Sequence changes in a minibinder against ribosomal protein uL24

The starting design was a helical minibinder of 75 residues that lay against loops and a short helix of the large ribosomal subunit protein uL24 from Carboxydothermus hydrogenoformans. All structures and binding effects described here were computed, and none was measured.

Target sequence: MPKLKVKKGDMVLVIAGKDKDKKGKIVQVLPKENRVVVEGVNIVKRHTRPNPKLPQGGIVEKEAPIHVSNVMVICPSCGKPTRVGKKFLADGKKIRVCKKCGESLDR

Starting design: MSEIERELFRLFRRAIRDEGGEDMDENEQQDLLMDKTPRRLIALGFDDDEMYDPGSEDGELIRRIRVEVIAEFRQ

Backbone model:
Amino acid sequence: MPKLKVKKGDMVLVIAGKDKDKKGKIVQVLPKENRVVVEGVNIVKRHTRPNPKLPQGGIVEKEAPIHVSNVMVICPSCGKPTRVGKKFLADGKKIRVCKKCGESLDR
Amino acid sequence: MSEIERELFRLFRRAIRDEGGEDMDENEQQDLLMDKTPRRLIALGFDDDEMYDPGSEDGELIRRIRVEVIAEFRQ
């Protein structure tokens, strides 16, 4: 399975879909599905049957996953949506970097 | 319009219709396309590592056509 370039906690810009131009923090990464859950993004409504917790039933909203190709990471240093690059440190560790300004995305 | 763009339109229109996704919401249609087309995108010559990077040339093209096809079904 390819490793996703985004991580929980990244700020992202939604660049496609009904939530285009929204910004939010990744709260969950689903690597096997190439998807992420972004706070406040892709809110879906479910018709919920009556049950003890919701006696009249109703519509419940929650964030559903979106595909990683629909978001770009917002670099915390330059503030711009960016592709994620990689850099090897002197000790051989790999970190993610902003391809626009070069600053680390792994802080 | 280029030949690869025509093939992407054809592929994405067919994928939505074959799965009965005409009335899905926009994000569900996005999900359907991303689930059902990866092998065909690779067969068209798109790079497996680049085609989902929205800042790459492959990723930008695929995303634009996906958005345009979905807009057709929402008219």

At the start of helix 2, binder Asp25 formed a salt bridge with target Lys18, and binder Glu26 rested against target Gly17 and Lys18. Binder Asn27 hydrogen-bonded to the target's Asp19, Asn42 and Lys18 backbone. Further along, binder Asp31 and Asp35 paired with target Arg35, while binder Met34 and Tyr52 lay against target His67.

Binder Glu50 and Asp53 formed salt bridges with target Arg83, and Asp53 also reached target Lys5. Binder Pro54 sat on target Ile15, Ser69 and Met72. From helix 4, binder Arg63 leaned on target Ile15, and binder Arg66 hydrogen-bonded to target Ser69 and Asn70. Every change below was made in the binder, on the running best at the time.

The E26S+R63K variant showed greatly reduced predicted binding. Serine offers less surface than glutamate to target Gly17 and Lys18, and lysine altered the side chain on target Ile15. The variant could not be placed reliably, so neither effect was confirmed.

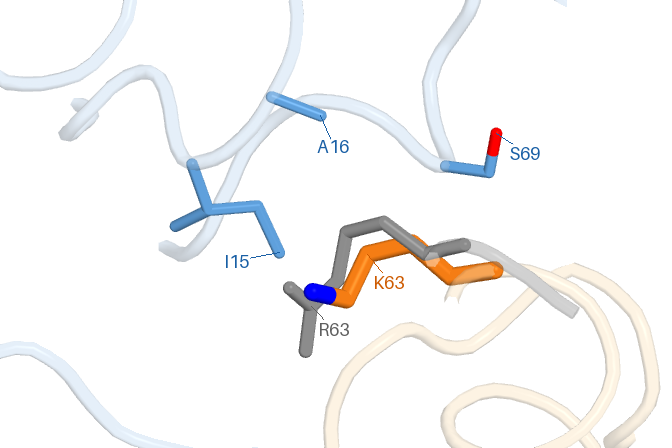
R63K near target Ile15, Ala16 and Ser69, with the old side chain gray, the new one orange and target residues blue. The close-ups each come from a single predicted structure, whose polar contacts are dashed; the text goes by what most predictions agree on, which may be fewer bonds.

In simulations of the complex, the D53Q+S56W+R66D variant bound far less favorably than the running best. Its position was uncertain. Glutamine removed the charge that had paired with target Lys5 and Arg83, tryptophan added bulk near Arg83, and aspartate could not donate arginine's hydrogen bonds to target Ser69 and Asn70. Any of these may have contributed.

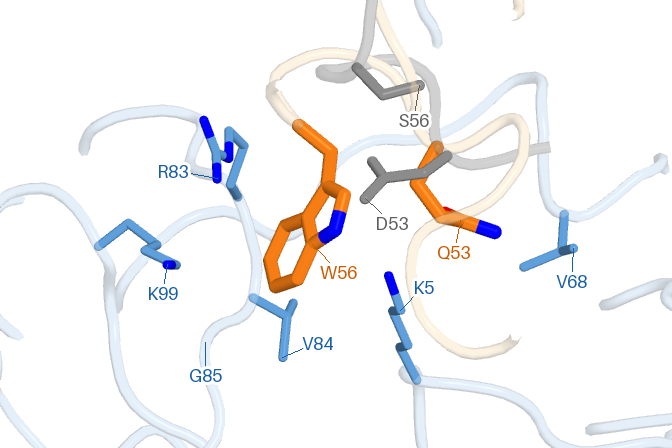
D53Q and S56W near target Lys5, Val68 and Arg83.

The Q30M+D31N+M34R variant was predicted to bind much less strongly. It gave up a salt bridge to target Arg35 and put a positive charge where methionine had met target His67. Binder Gln30 had only grazed target Ala16, Gly17 and Asn70. Without a dependable structure, the cause remained open.

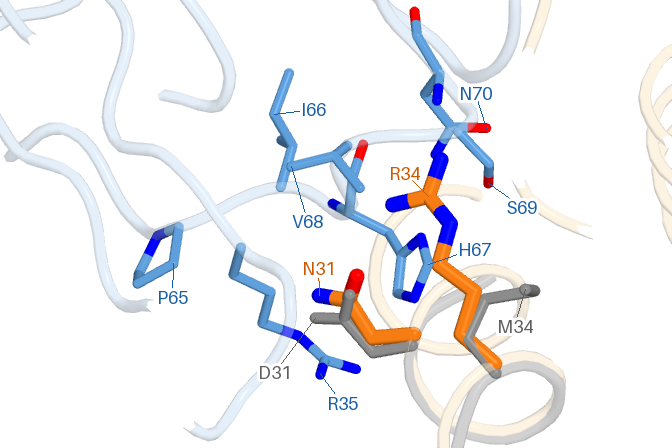
M34R and D31N, overlaid on the earlier design's pose, near target Arg35, Pro65 and His67.

The N27D+M34Y+D53L variant showed a large drop in predicted binding, and its new contacts were unresolved. Aspartate lacks the amide donor of binder Asn27 and may have been repelled by target Asp19. Leucine could not pair with target Lys5 or Arg83, and tyrosine brought a larger group toward target His67.

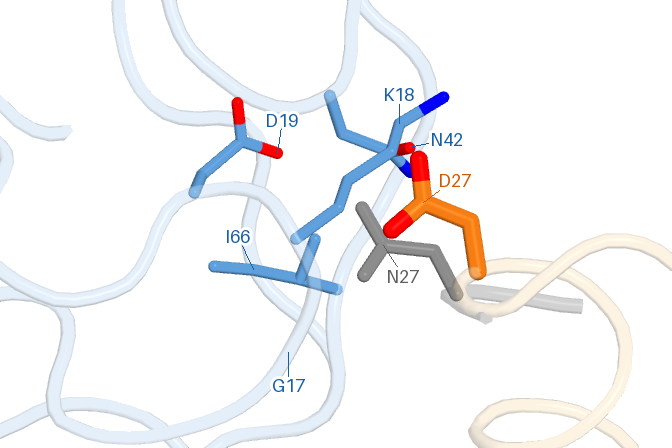
N27D, overlaid on the earlier design's pose, near target Lys18, Asp19 and Asn42.

In simulations, the E50V+Y52T+G55E variant bound far less favorably, with no well-defined placement. Valine removed a charged partner of target Arg83, threonine replaced the ring on target His67, and glutamate added a side chain near target Met72 and Arg83. Their effects could not be separated.

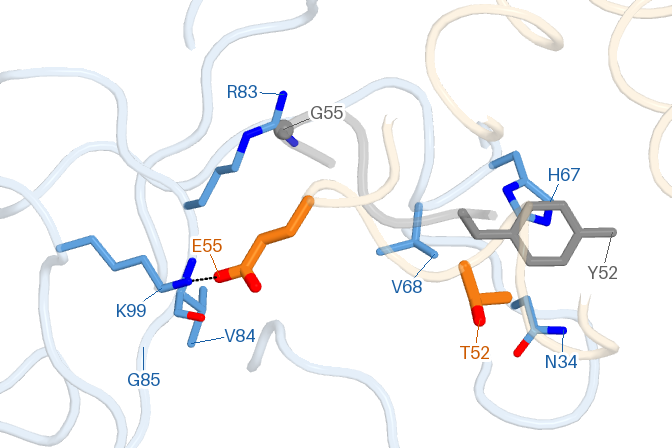
Y52T and G55E near target Asn34, His67 and Arg83.

The Q30M+L41Y variant was expected to bind much less strongly. Binder Gln30 had made only marginal contact and Leu41 none that persisted. The new complex was uncertain, and the contacts did not explain the loss.

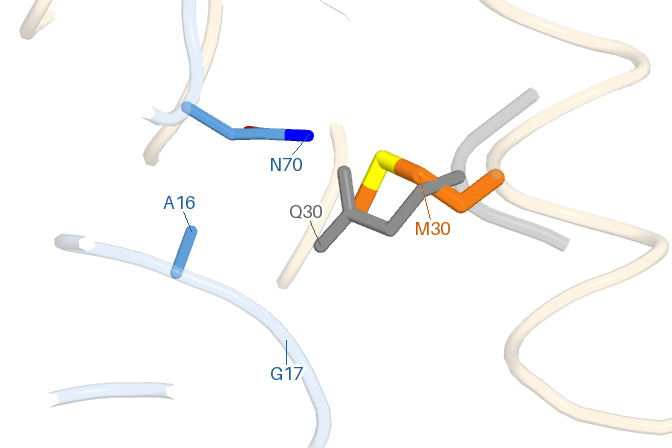
Q30M near target Ala16, Gly17 and Asn70.

The E26L+D49M variant showed reduced predicted binding and gave no trustworthy arrangement. Binder Glu26 had lain against target Gly17 and Lys18, whereas binder Asp49 had no lasting partner. Removing acidic groups may have weakened attraction to this lysine-rich target.

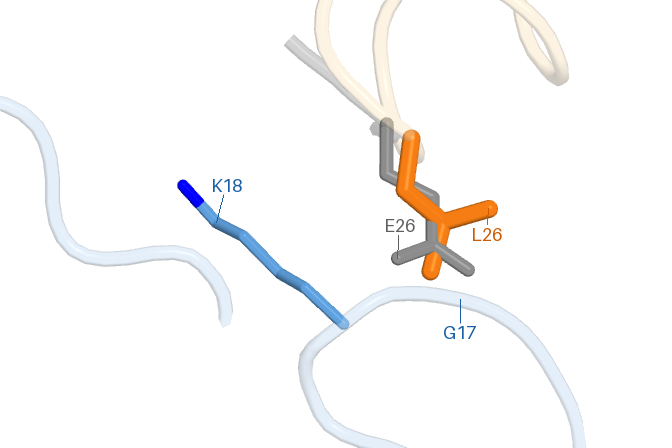
E26L near target Gly17 and Lys18.

In simulations, the G55P+R63S variant bound far less favorably. Proline may have distorted the binder loop beside target Met72 and Arg83, and serine was perhaps too short to cover target Ile15 as arginine had. The modelled complex was too doubtful to test either idea.

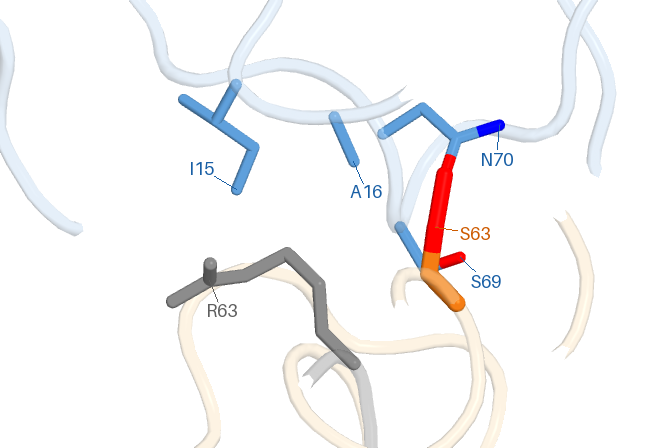
R63S near target Ile15, Ala16, Ser69 and Asn70.

The N27R+Y52E variant was predicted to bind much less strongly, and its orientation was unclear. The long arginine probably could not reproduce asparagine's hydrogen bonds to target Lys18, Asp19 and Asn42. Glutamate also placed a charge where tyrosine had met target His67.

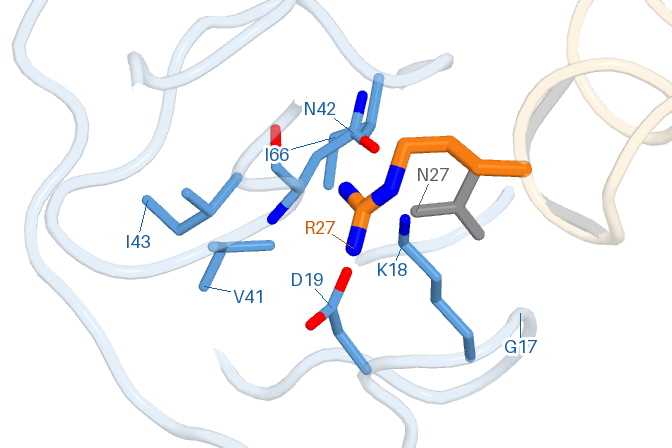
N27R, overlaid on the earlier design's pose, near target Lys18, Asp19 and Asn42.

The Q30M+G55A variant showed much weaker predicted binding and no reliable fit. Both original residues had only brushed the target, so their contacts offered little explanation. Every variant carrying Q30M fared badly, although that change was never made alone.

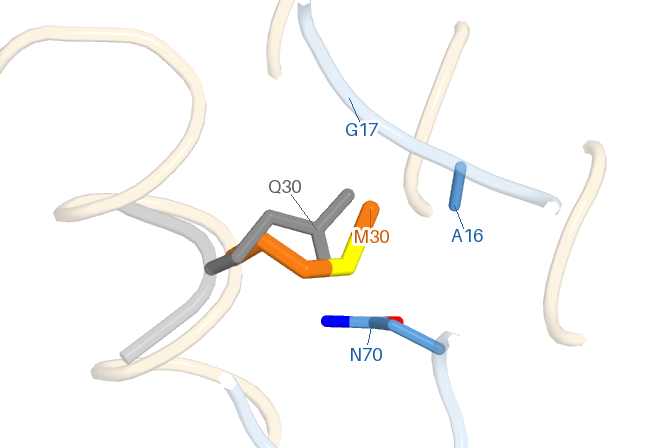
Q30M beside target Ala16, Gly17 and Asn70.

In simulations, the N27E+M34Q variant bound far less favorably, and the starting design remained the running best. The new contacts could not be assigned. Glutamate would have brought a negative charge toward target Asp19, while glutamine made the side chain on target His67 more polar.

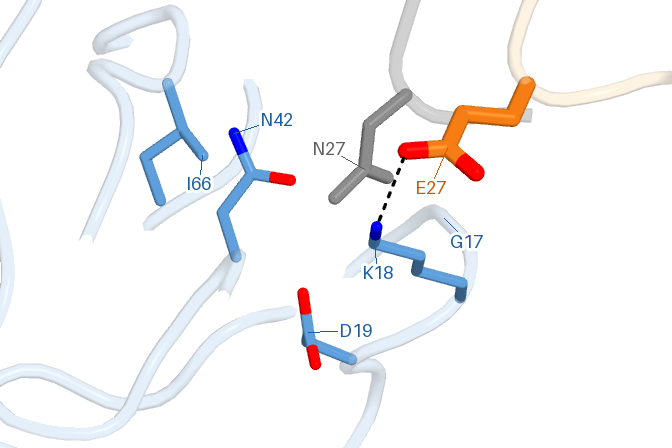
N27E near target Lys18, Asp19 and Asn42.

The E7R+D31N+P38E variant showed improved predicted binding and became the running best. Binder Asn31 gave up aspartate's salt bridge but still lay against target Arg35, and it gained hydrogen bonds to the backbone of target Pro65 and His67. An amide can both donate and accept hydrogen bonds, which suits exposed backbone. Binder Arg7 had no stable contact and Glu38 only skimmed target Asn34, making D31N the most plausible contributor. It was not isolated, however, and had earlier fared badly alongside Q30M and M34R.

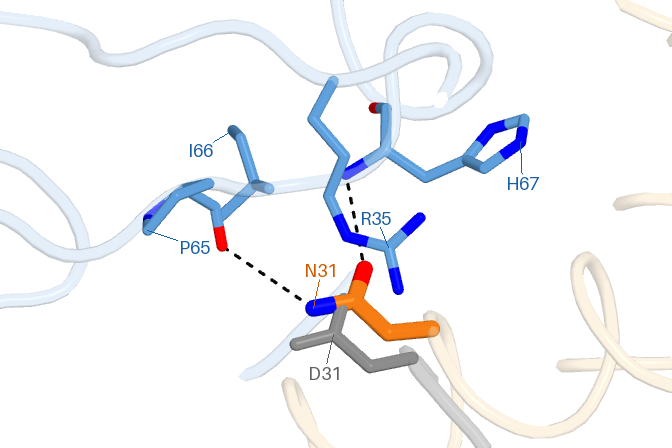
D31N near target Arg35, Pro65, Ile66 and His67.

The D49P+R63E variant was expected to bind much less strongly than the new running best, and it could not be positioned with confidence. Proline may have disturbed binder helix 3 near target Lys5. Glutamate offered less nonpolar surface than the arginine that had rested on target Ile15 and Ala16.

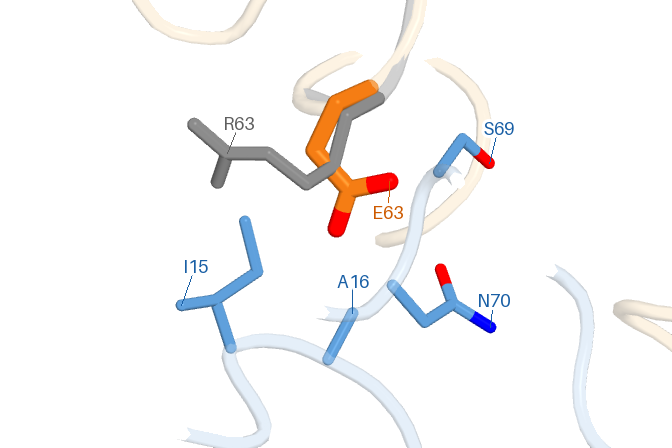
R63E, overlaid on the earlier design's pose, near target Ile15 and Ala16.

In simulations, the N27Y+R66L variant bound far less favorably and had no dependable geometry. A bulky ring replaced the amide bonded to target Lys18, Asp19 and Asn42, and the leucine side chain could not hydrogen-bond to target Ser69 or Asn70. Either loss could have accounted for the result.

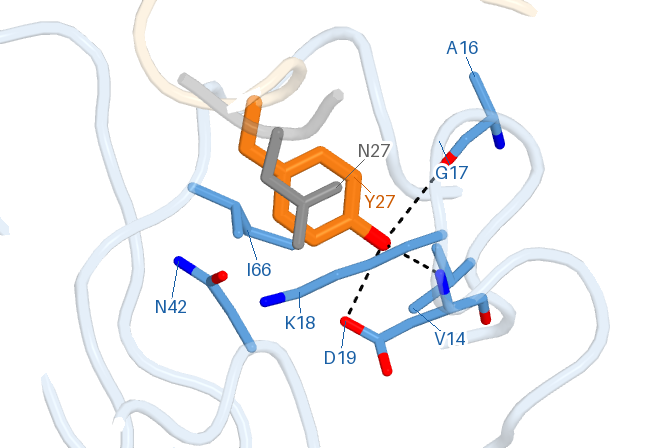
N27Y near target Lys18, Asp19 and Asn42.

The D47E+S56G variant showed essentially unchanged predicted binding and was not carried forward. Binder residue 47 stayed acidic and without a steady partner, and glycine, like serine before it, made only slight contact with target Arg83.

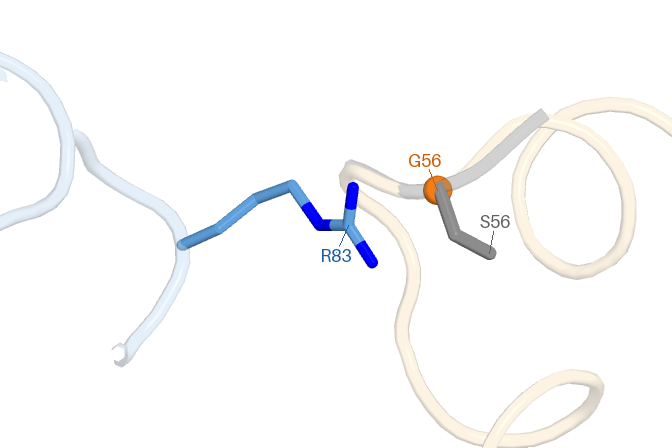
S56G near target Arg83.

The R63L+V67E variant was predicted to bind more strongly, and both changes were kept. Binder Leu63 retained the contact with target Ile15, though not with Ala16. Since variants with lysine, serine or glutamate here had fared badly, the site may have rewarded nonpolar bulk more than charge. Binder Glu67 lightly touched target Ala16, as valine had, and also Gly17. Its charge may have suited the lysines of that target loop, but neither change was tested alone.

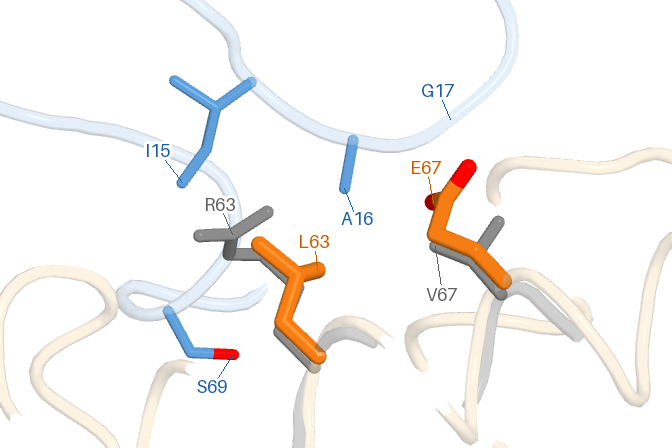
R63L and V67E near target Ile15, Ala16, Gly17 and Ser69.

In simulations, the N31I+E50W+G55Y variant bound far less favorably than the running best. Binder Ile31 rested on target His67 but lost the backbone hydrogen bonds, and binder Trp50 lost the salt bridge to target Arg83. The contacts of binder Glu26 with target Lys18 and binder Leu63 with target Ile15 also disappeared. Binder Tyr55 settled against target Met72 and Arg83, and binder Gln30 gained a hydrogen bond to target Asn70, but these gains apparently did not compensate.

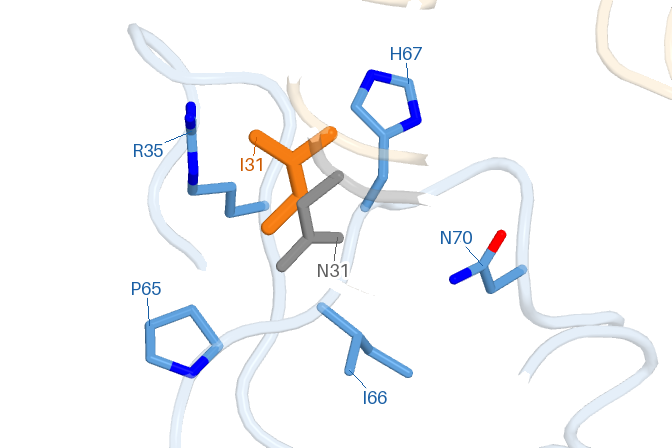
N31I near target Arg35, Pro65, Ile66 and His67.

The L32F+Y52N variant showed improved predicted binding and became the running best. Binder Phe32, like leucine, made no persistent contact. Binder Asn52 only grazed target Asn34, His67, Val68 and Ser69, whereas tyrosine had pressed against Asn34 and His67. Elsewhere, binder Asn31 gained contact with target Ile66, and binder Pro54 lost contact with target Met72. The binder may have reseated slightly, but the contacts did not clearly explain the gain.

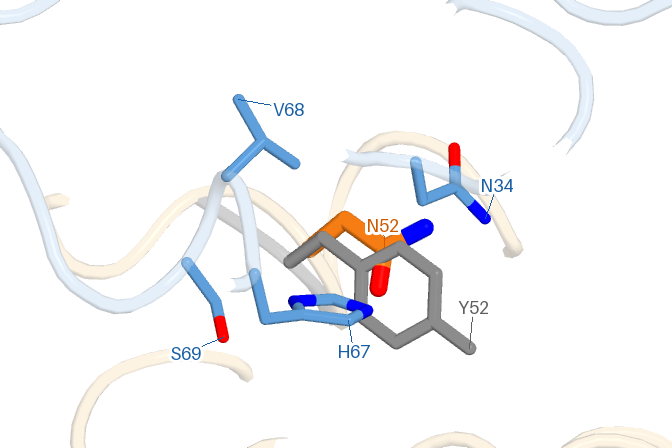
Y52N near target Asn34, His67, Val68 and Ser69.

The E26M+N52S variant was predicted to bind less strongly and was not kept. Methionine still covered target Gly17 and Lys18, but it lacked glutamate's charge, and binder Asp25 no longer lay closely against Lys18. Binder Ser52 remained peripheral and no longer reached target Asn34. Weaker attraction to target Lys18 was a possible cause, consistent with the earlier serine and leucine variants at binder position 26.

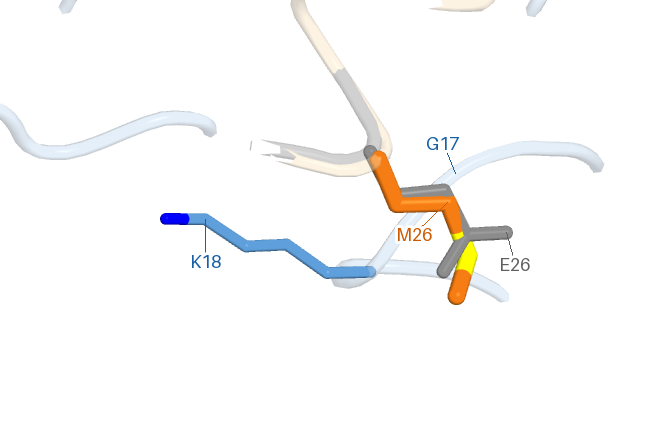
E26M near target Gly17 and Lys18.

The best design overall carried E7R+D31N+L32F+P38E+Y52N+R63L+V67E and was predicted to bind far more favorably than the starting design. In its confidently modelled interface, binder Glu67 formed a salt bridge with target Lys20, and binder Asp53 paired with target Arg83 but no longer with Lys5.

Final design: MSEIERRLFRLFRRAIRDEGGEDMDENEQQNFLMDKTERRLIALGFDDDEMNDPGSEDGELILRIREEVIAEFRQ

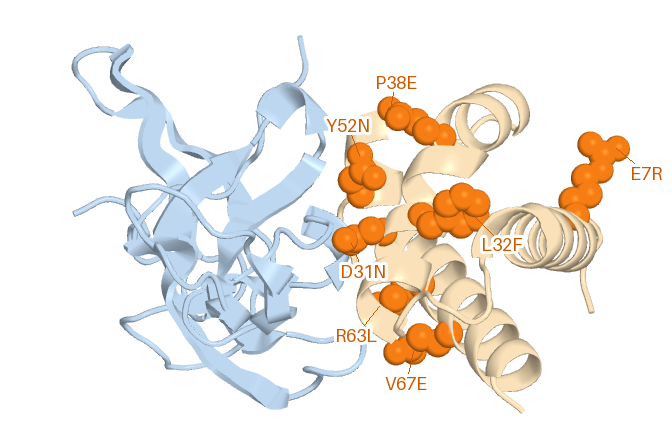
The whole final complex, with the target pale blue, the binder pale orange and side chains that differ from the start as orange spheres.

The predictions favored a binder that met the target's basic residues with acids: Asp25 and Glu26 at target Lys18, Asp35 at target Arg35, Glu50 and Asp53 at target Arg83, and Glu67 at target Lys20. They also favored hydrogen bonds from binder Asn27 to target Lys18, Asp19 and Asn42, from binder Asn31 to the backbone of target Pro65 and His67, and from binder Arg66 to target Ser69 and Asn70. Nonpolar contact came from binder Met34 on target His67 and from binder Pro54 and Leu63 on target Ile15, while binder position 52 did not need an aromatic ring.

The predictions disfavored variants that replaced binder Asn27, Met34, Gly55 or Arg66, removed the acids at positions 26, 50 or 53, or placed methionine at 30, isoleucine at 31, or lysine, serine or glutamate at 63. Because changes always came in combination, each of these preferences remained an inference.